Mutations in an antibody Fv modelled against a bacterial helix-turn-helix regulator

The target is a helix-turn-helix transcriptional regulator from Cystobacterineae, possibly one domain of it: MTARDMEATGRTLLAYLTEVRLARARELLNASDEAVSQVAHRVGYEDAATFTALFRRHHEQTPTAYRESSRGSAG

The starting Fv, numbered sequentially along each chain, is: VH: EVQLVESGGGLVQPGGSLRLSCAASGFTLSLNFMHWVRQAPGKGLEWVASIISGIRYTSYADSVKGRFTISADTSKNTAYLQMNSLRAEDTAVYYCARAAFSYDDSGDYTLYFAYWGQGTLVTVSS VL: DIQMTQSPSSLSASVGDRVTITCRASQSISNYLAWYQQKPGKAPKLLIYSASTLQSGVPSRFSGSRSGTDFTLTISSLQPEDFATYYCQQLHYLPLTFGQGTKVEIK

The two are predicted to dock like this:
């Protein structure tokens, strides 16, 4: 996705923003035991329920489950 | 509580410069979609510029391209609008706004401007 | 750019009247339209997003609808606090454009 593509429609930009927010959330979840609500806030969501629903929709697991599984797969 | 407080407005001569600030509290600015919207006296609302600082995204209305620069300082949780080469038609109340969006069961995201500051007046006059 | 043509530009109405305001988009914007209320000296206040979804805290006398590229804001029974200027905004394509506004005045 280029800067010009991001300007083409608001929908494309919003989808890209969501991908970036969730990618940063994965980094934060893996880096520490920080509360899920604080991770949600740091990546731009005003409430943890919205963040958790979006995370689950994109990853088919909760932020907590993701954190646990990614630590187990570090091999 | 989300709050947006604009400052930096004032009287300036044509051709002059002014920098507006939008101090944000209650949320982290960097991955939020922030906007400047202006309203000339007795006129309607006009979108001016937008930023998502965390992904280095900016956009501008054609009427201000090359003259205005939107930016942010994440350490101060503040967005800025640098206005150069000001003209009489730039006279307006300038609002800072935060876009919010919601997720529905079909996976669609909807955008809306739920949060607005109080505005700061810029007057460009000889 | 998407033009949002709002009508009427002003109207006079009495308390209790049904008021209808229309915006027409110059091309399809799907349902990505918001309605705002603005009182003199105040920032705009969000009423409706996604064409028909009522913002939290907004009275149920406000409603929005879409037919193709025509969007309507309806106030079912006008109250004294509803005298204001109303704006639509499309949120599908950059630049994010507003209609020119509709001033609702007391008759």
């Amino acid at each position: 996705m280029t800067a010009r593509d991001m300007e083409a429609t608001g929908r494309t930009l919003l989808a890209y923003l969501t991908e970036v927010r969730l990618a940063r959330a994965r980094e934060l979840l893996n880096a520490s035991d920080e509360a899920v609500s604080q991770v949600a806030h740091r990546v731009g969501y005003e409430d943890a329920a919205t963040f958790t629903a979006l995370f689950r929709r994109h990853h088919e697991q909760t932020p907590t489950a993701y954190r646990e599984s990614s630590r187990g797969s570090a091999g | 509580e989300v709050q947006l407080v604009e400052s930096g407005g004032g009287l300036v001569q044509p051709g002059g410069s002014l920098r507006l600030s939008c101090a944000a509290s209650g949320f982290t600015l960097s991955l939020n979609f922030m906007h400047w919207v202006r309203q000339a006296p007795g006129k309607g609302l006009e979108w001016v510029a937008s930023i998502i600082s965390g992904i280095r995204y900016t956009s501008y209305a054609d009427s201000v391209k090359g003259r205005f620069t939107i930016s942010a300082d994440t350490s101060k949780n503040t967005a800025y609008l640098q206005m150069n080469s000001l003209r009489a038609e730039d006279t307006a109340v300038y609002y800072c706004a935060r876009a919010a969006f919601s997720y529905d069961d079909s996976g669609d995201y909807t955008l809306y401007f739920a949060y607005w500051g109080q505005g700061t007046l810029v007057t460009v006059s000889s | 750019d998407i033009q949002m043509t709002q009508s009427p530009s002003s109207l006079s109405a009495s308390v209790g009247d049904r008021v209808t305001i229309t915006c027409r988009a110059s091309q399809s914007i799907s349902n990505y339209l918001a309605w705002y209320q603005q009182k003199p000296g105040k920032a705009p206040k969000l009423l409706i997003y996604s064409a028909s979804t009522l913002q939290s805290g907004v009275p149920s006398r406000f409603s929005g609808s879409r037919s193709g590229t025509d969007f309507t804001l309806t106030i079912s029974s006008l109250q004294p606090e509803d005298f204001a200027t109303y704006y639509c905004q499309q949120l599908h394509y950059l630049p994010l454009t507003f209609g020119q506004g509709t001033k609702v005045e007391i008759k």

All structures and binding changes described here are computational predictions, not experimental observations.

The first step combines VH I52S with VL Y93F, and our calculations indicate that the pair strongly disfavors complex formation. In the starting design, VH Ile52 in CDR-H2 rests against the target's helical Leu13 and Leu17, while VL Tyr93 in CDR-L3 meets target Thr9. The variant has no reliable pose. A small, polar serine would cover two leucines poorly, although the mutations are not tested separately. The starting design remains the incumbent.

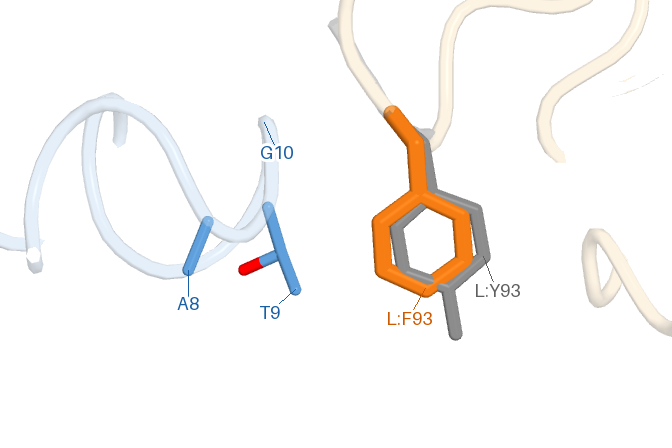
VL Y93F near target Ala8, Thr9 and Gly10, overlaid on the earlier pose, with the old side chain gray, the new one orange and target residues blue. Throughout, dashed lines are the polar contacts of just the one model drawn; a bond that most other predictions lack is treated as absent in the text.

For VH Y109G with VL L94M, the predicted effect on binding is essentially no change. Glycine gives up the contact of VH Tyr109, in CDR-H3, with target Thr18 and only grazes Arg11 and Leu14. VL Met94 brushes target Glu7, where leucine had no steady partner. Rearrangement of CDR-H3 may compensate, since VH Tyr103 now hydrogen-bonds to target Thr18. Neither mutation is kept.

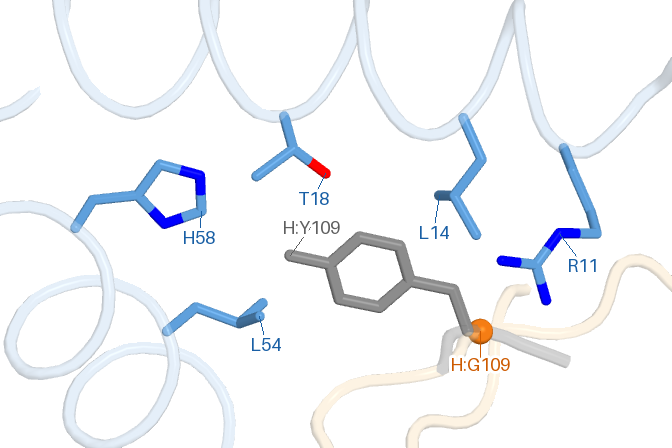
VH Y109G with target Arg11, Leu14, Thr18, Leu54 and His58.

Introduced into the incumbent, VH L31W is a predicted setback for binding. VH Leu31, in CDR-H1, lies against target Arg21 and Val43 and makes a backbone hydrogen bond to Arg21. Tryptophan keeps that bond and the Val43 contact, but trades packing against Arg21 for Val20 and Arg24. The broad indole may fit less well than a branched aliphatic chain, despite its reach. Leucine stays.

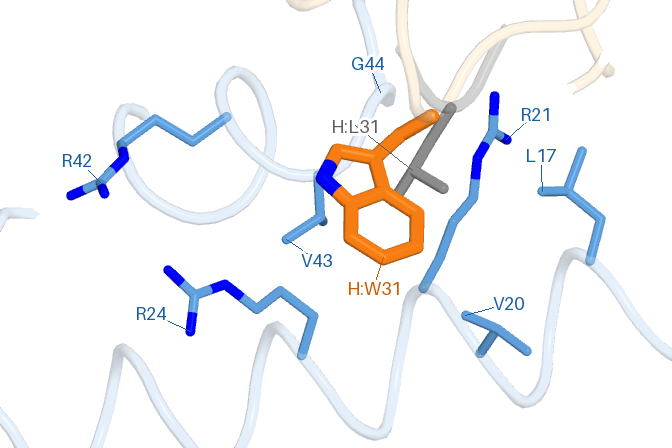
VH L31W among target Val20, Arg21, Arg24 and Val43.

If the binder undergoes VH Y57S and VH R98H, its complex is expected to form far less readily. VH Tyr57 in CDR-H2 covers target Leu13, whereas VH Arg98, at the base of CDR-H3, only skirts Gly44 and Glu46 in a target loop. The variant cannot be placed with confidence and is dropped. Losing either the aromatic cover or a positive charge near the glutamate could be responsible.

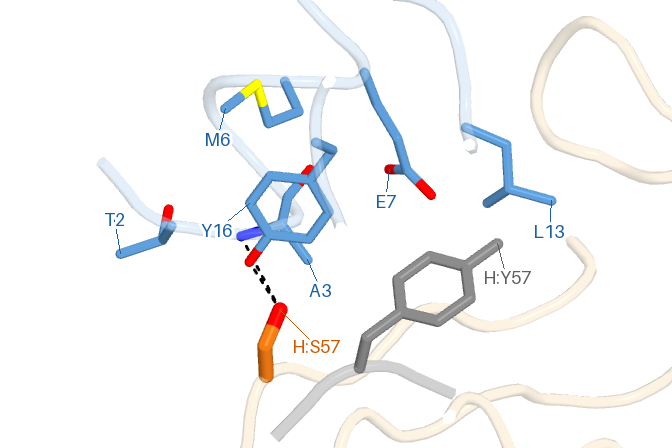
VH Y57S with nearby target residues, including Leu13 and Tyr16.

In this binder, VH N32S with VH F33N sharply reduces predicted binding. Both lie in CDR-H1, where Asn32 has marginal contact with target Arg21 and Gly44, and Phe33 sits against target Leu13. Again no dependable pose emerges, and the incumbent stands. The result is consistent with Leu13 needing nonpolar partners, but the two mutations cannot be disentangled.

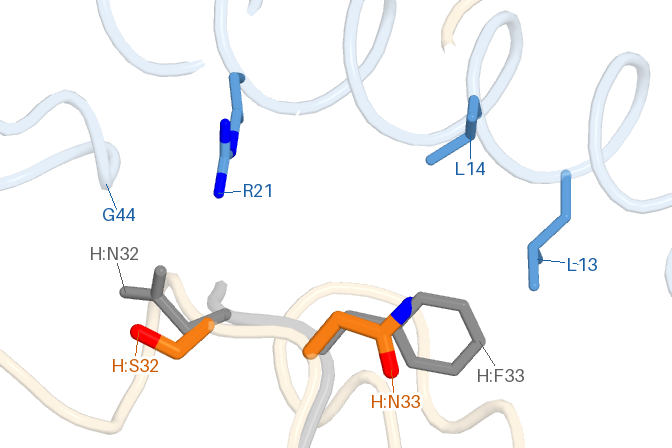
VH F33N and N32S, overlaid on the earlier pose, with target Leu13, Leu14, Arg21 and Gly44.

Our calculations indicate that VH Y103I favors complex formation. The CDR-H3 tyrosine lies against the target's helical Leu54 and Arg57 and hydrogen-bonds to the latter. Isoleucine leaves Arg57 and settles against Ala53 and Leu54. A compact aliphatic side chain appears to suit this nonpolar surface well enough to outweigh the lost bond. The variant becomes the incumbent.

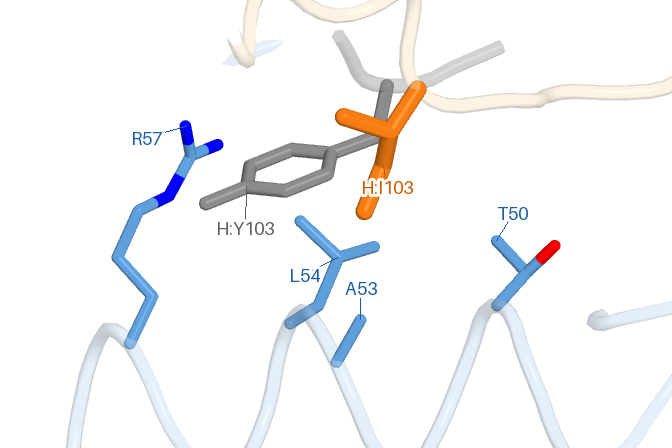
VH Y103I with target Thr50, Ala53, Leu54 and Arg57.

The computed binding call for VH T110A is no appreciable change. This CDR-H3 threonine scarcely reaches target Arg11, and alanine has no steady contact. The neighboring VH Tyr109 also loses a backbone hydrogen bond to that arginine, suggesting that neither interaction matters much in this pose. The mutation is not retained.

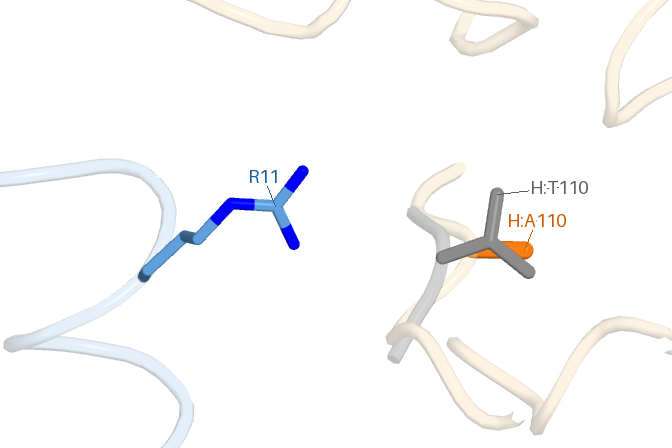
VH T110A beside target Arg11.

Introduced into the incumbent, VL Y93Q is predicted to be neutral for binding. Tyrosine rests on target Thr9, while glutamine finds no lasting partner. The aromatic contact therefore seems dispensable, and the incumbent is unchanged.

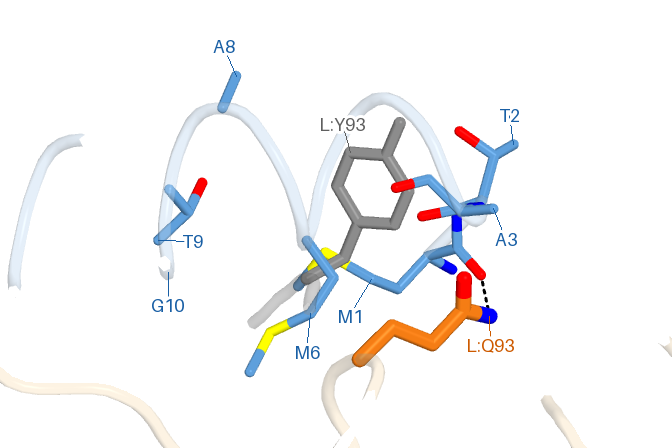
VL Y93Q near target Met6, Ala8, Thr9 and Gly10.

With VH L31Y, the complex is expected to form less readily. Like tryptophan, tyrosine keeps the backbone hydrogen bond to target Arg21 and reaches Val20, Arg24 and Val43, but no longer packs against Arg21. VH Phe101 also loses its packing there, and a new salt bridge from VH Arg98 to target Glu46 does not rescue the variant. Both aromatics thus point to a preference for leucine, which is kept.

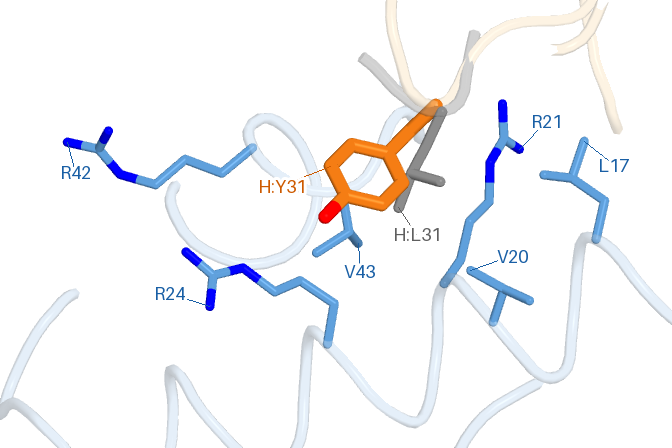
VH L31Y among target Val20, Arg21, Arg24 and Val43.

In this binder, VH T28I with VL Y93M greatly boosts predicted binding. VH Thr28 in CDR-H1 only brushes target Arg42, but isoleucine packs against Arg24 and Arg42, probably using their aliphatic stems, and its backbone hydrogen-bonds to that of Arg42. VL Met93 leaves target Thr9 for glancing contact with Arg4 and Met6. The pose shifts, so that VH Arg98 forms a salt bridge with target Glu46 and VH Phe101 exchanges packing against Arg21 for Gly10 and Leu13. This step alone cannot apportion the gain, and both mutations enter the incumbent.

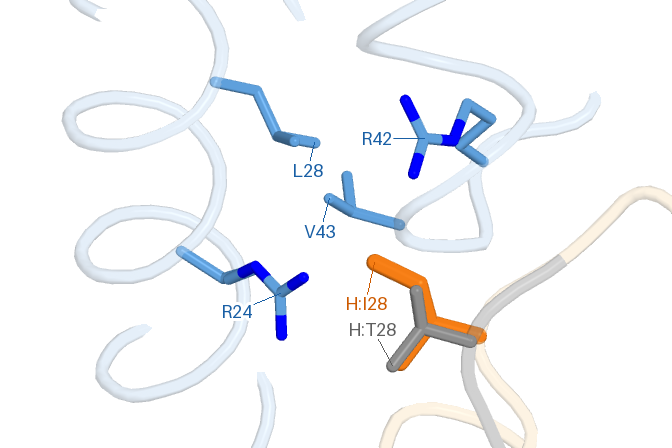
VH T28I with target Arg24, Leu28, Arg42 and Val43, the old binder overlaid on the new pose.

Our calculations indicate that VH F27W with VH D108P strongly disfavors complex formation. In CDR-H1, tryptophan skims target His41 and Arg42 just as phenylalanine does, and in CDR-H3 proline loses the aspartate's slight contact with target Arg11. The larger changes are indirect: the pose moves, and VH Phe101 leaves target Gly10 and Leu13 for Arg21 and Tyr45. Either added bulk or a stiffened loop might cause this, and the pair is discarded.

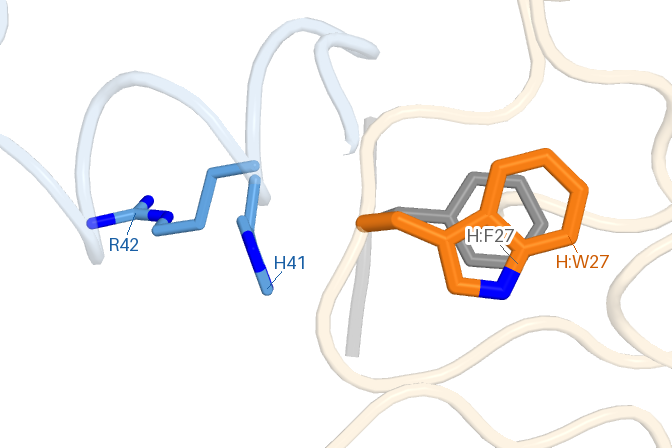
VH F27W beside target His41 and Arg42.

For VH F101D, the predicted call is a large loss of binding. This CDR-H3 phenylalanine spans target Gly10, Leu13, Leu14 and Leu17 and makes a backbone hydrogen bond to Arg21. Aspartate replaces all of this with a salt bridge to Arg21, and the pose shifts. An ion pair apparently cannot make up for uncovering the leucine-rich helix face, so phenylalanine remains.

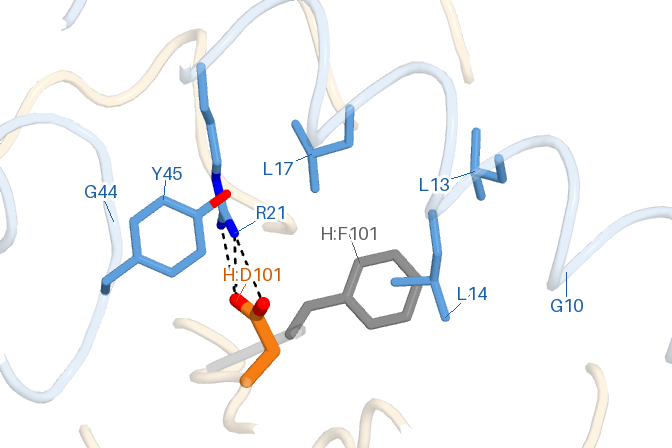
VH F101D with target Gly10, Leu13, Leu14, Leu17 and Arg21.

Introduced together, VH Y109P and VH Y115G are a severe setback for predicted binding. In the incumbent's CDR-H3, Tyr109 rests on target Met6, and Tyr115 both packs against and hydrogen-bonds to target Glu46. The variant yields no trustworthy pose and is rejected. Proline restricts a backbone and glycine loosens it, so an altered loop conformation may matter as much as the missing rings.

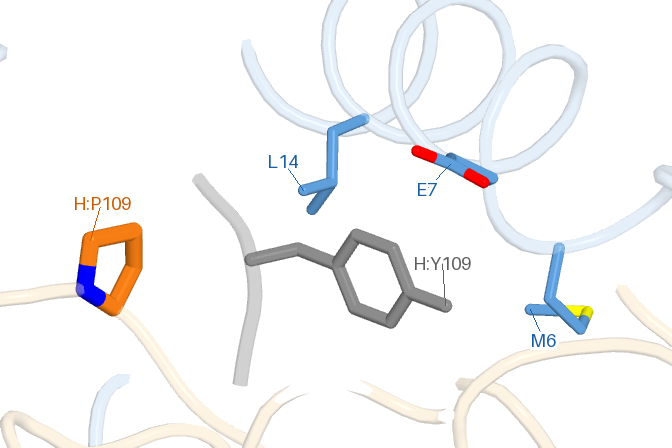
VH Y109P, overlaid on the earlier pose, with target Met6, Glu7 and Leu14.

If the binder undergoes the reversion VL M93Y, its complex is expected to form about as readily. Tyrosine lies against target Asp5, replacing methionine's light contact with Arg4 and Met6. Because the variant still carries VH Ile28, the earlier large gain can now be attributed mainly to VH T28I. The incumbent keeps VL Met93.

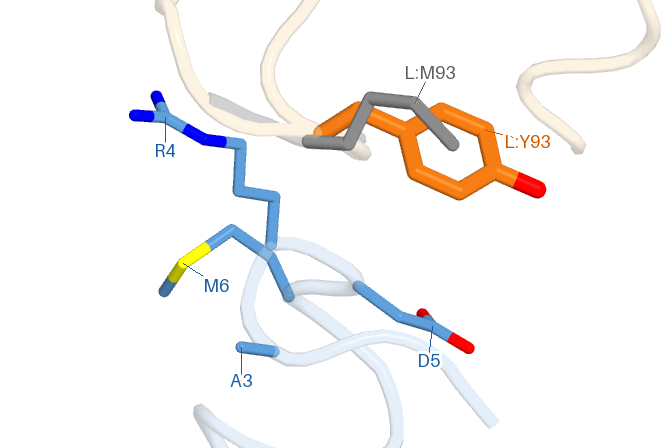
VL M93Y with target Ala3, Arg4, Asp5 and Met6.

In this binder, VH G107Y with VL L91F reduces predicted binding. Where the CDR-H3 glycine barely meets target Arg11, tyrosine packs against Leu14, while phenylalanine in CDR-L3 loses leucine's faint contact with target Met6. The pose shifts, breaking the salt bridge between VH Arg98 and target Glu46 and moving VH Phe101 from Gly10 toward His41 and Gly44. The added bulk may cost more through displacement than it gains locally, and neither mutation is kept.

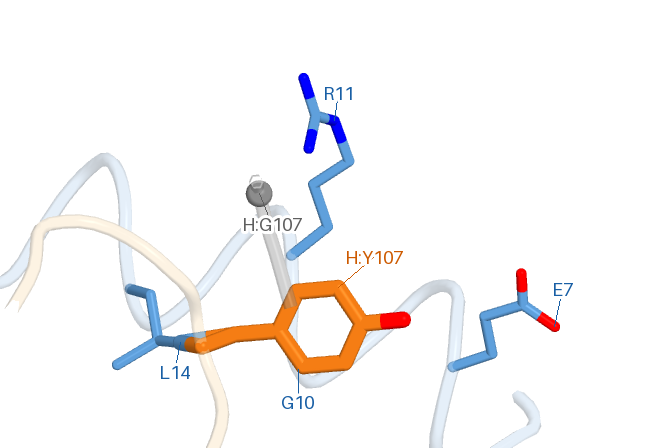
VH G107Y with target Glu7, Gly10, Arg11 and Leu14, the old binder overlaid on the new pose.

Our calculations indicate that VH Y115N favors complex formation. Asparagine has no steady target contact, giving up the tyrosine's packing and hydrogen bond with target Glu46, so local contacts do not explain the gain. Elsewhere, VH Tyr109 hydrogen-bonds to the backbone of target Glu7, and target Arg4 gains a salt bridge with framework VL Asp1 and a hydrogen bond to the backbone of VL Leu94. The smaller residue may let these form. The variant becomes the incumbent.

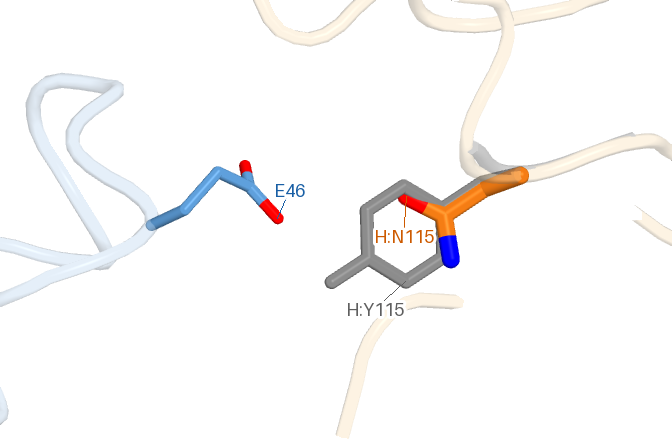
VH Y115N beside target Glu46.

The computed binding call for VH Y57N is a large loss. Asparagine hardly reaches target Leu13, which the tyrosine ring covers, and VH Phe101 also loses contact with that leucine and with Gly10. Together with the earlier variant bearing serine here, this suggests that a short polar side chain cannot support the hydrophobic cluster around Leu13. Tyrosine is retained.

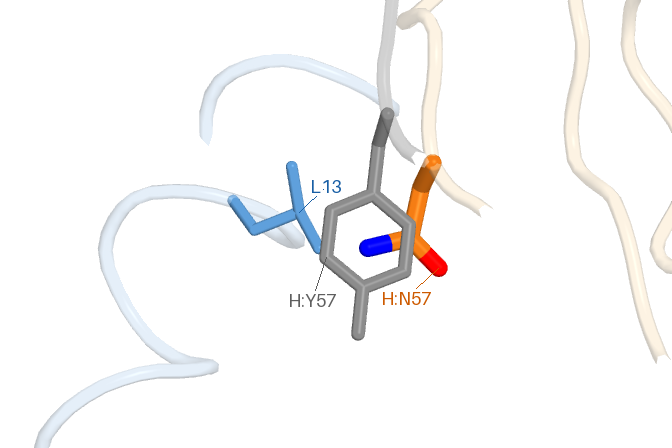
VH Y57N beside target Leu13.

Introduced into the incumbent, VL P95K is a predicted setback for binding. The CDR-L3 proline only grazes target Arg4, and lysine has no steady contact. The pose nevertheless shifts, with VH Leu31 losing its packing against target Val20 and Arg21, and VH Phe33 losing Met6. Proline probably serves to shape the loop, and a positive charge near Arg4 may also be unfavorable. The mutation is dropped.

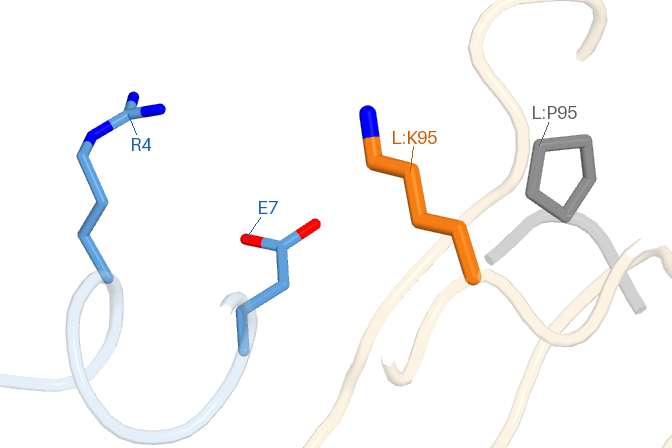
VL P95K with target Arg4 and Glu7.

The best design overall carries VH T28I, Y103I and Y115N together with VL Y93M. It has a confidently modelled interface and is predicted to bind far better than the starting Fv.

Its sequence is: VH: EVQLVESGGGLVQPGGSLRLSCAASGFILSLNFMHWVRQAPGKGLEWVASIISGIRYTSYADSVKGRFTISADTSKNTAYLQMNSLRAEDTAVYYCARAAFSIDDSGDYTLYFANWGQGTLVTVSS VL: DIQMTQSPSSLSASVGDRVTITCRASQSISNYLAWYQQKPGKAPKLLIYSASTLQSGVPSRFSGSRSGTDFTLTISSLQPEDFATYYCQQLHMLPLTFGQGTKVEIK

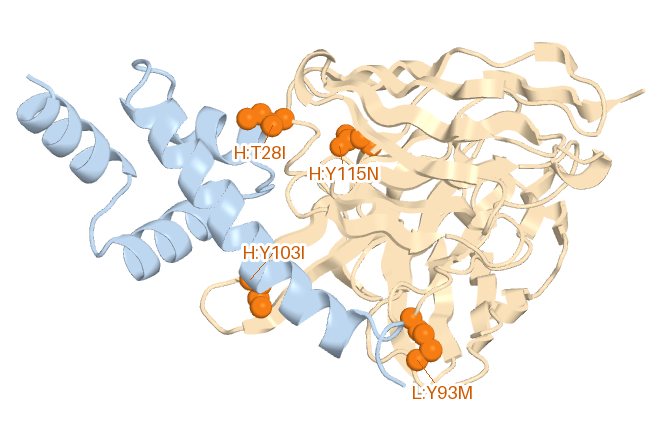
The final complex, with the target pale blue, the binder pale orange and side chains that differ from the start as orange spheres.

Against this target, the predictions favor above all a nonpolar cover for the helix face bearing Leu13, Leu14 and Leu17. Aromatic rings at VH Phe101 and Tyr57 provide it, accompanied by aliphatic VH Ile52, Ile55 and Ile103, the last of which lies against target Leu14 in the final model. Branched aliphatic residues are also favored in CDR-H1, with VH Ile28 against target Arg24 and Arg42, and VH Leu31 among Val20, Arg21, Arg24 and Val43. Around these contacts, modelled salt bridges join VH Arg98 to target Glu46, VH Asp105 to Arg57 and VL Asp1 to Arg4, although none is tested in isolation. Asparagine is preferred to tyrosine at VH 115, whereas VL 93 accepts tyrosine, glutamine or methionine.

The predictions argue against short polar or charged residues facing the target's leucines, large aromatics at VH 31 and lysine in place of VL Pro95. They also suggest caution with added bulk or proline at peripheral loop positions, since such mutations can accompany a displacement of VH Phe101 from its place on the helix.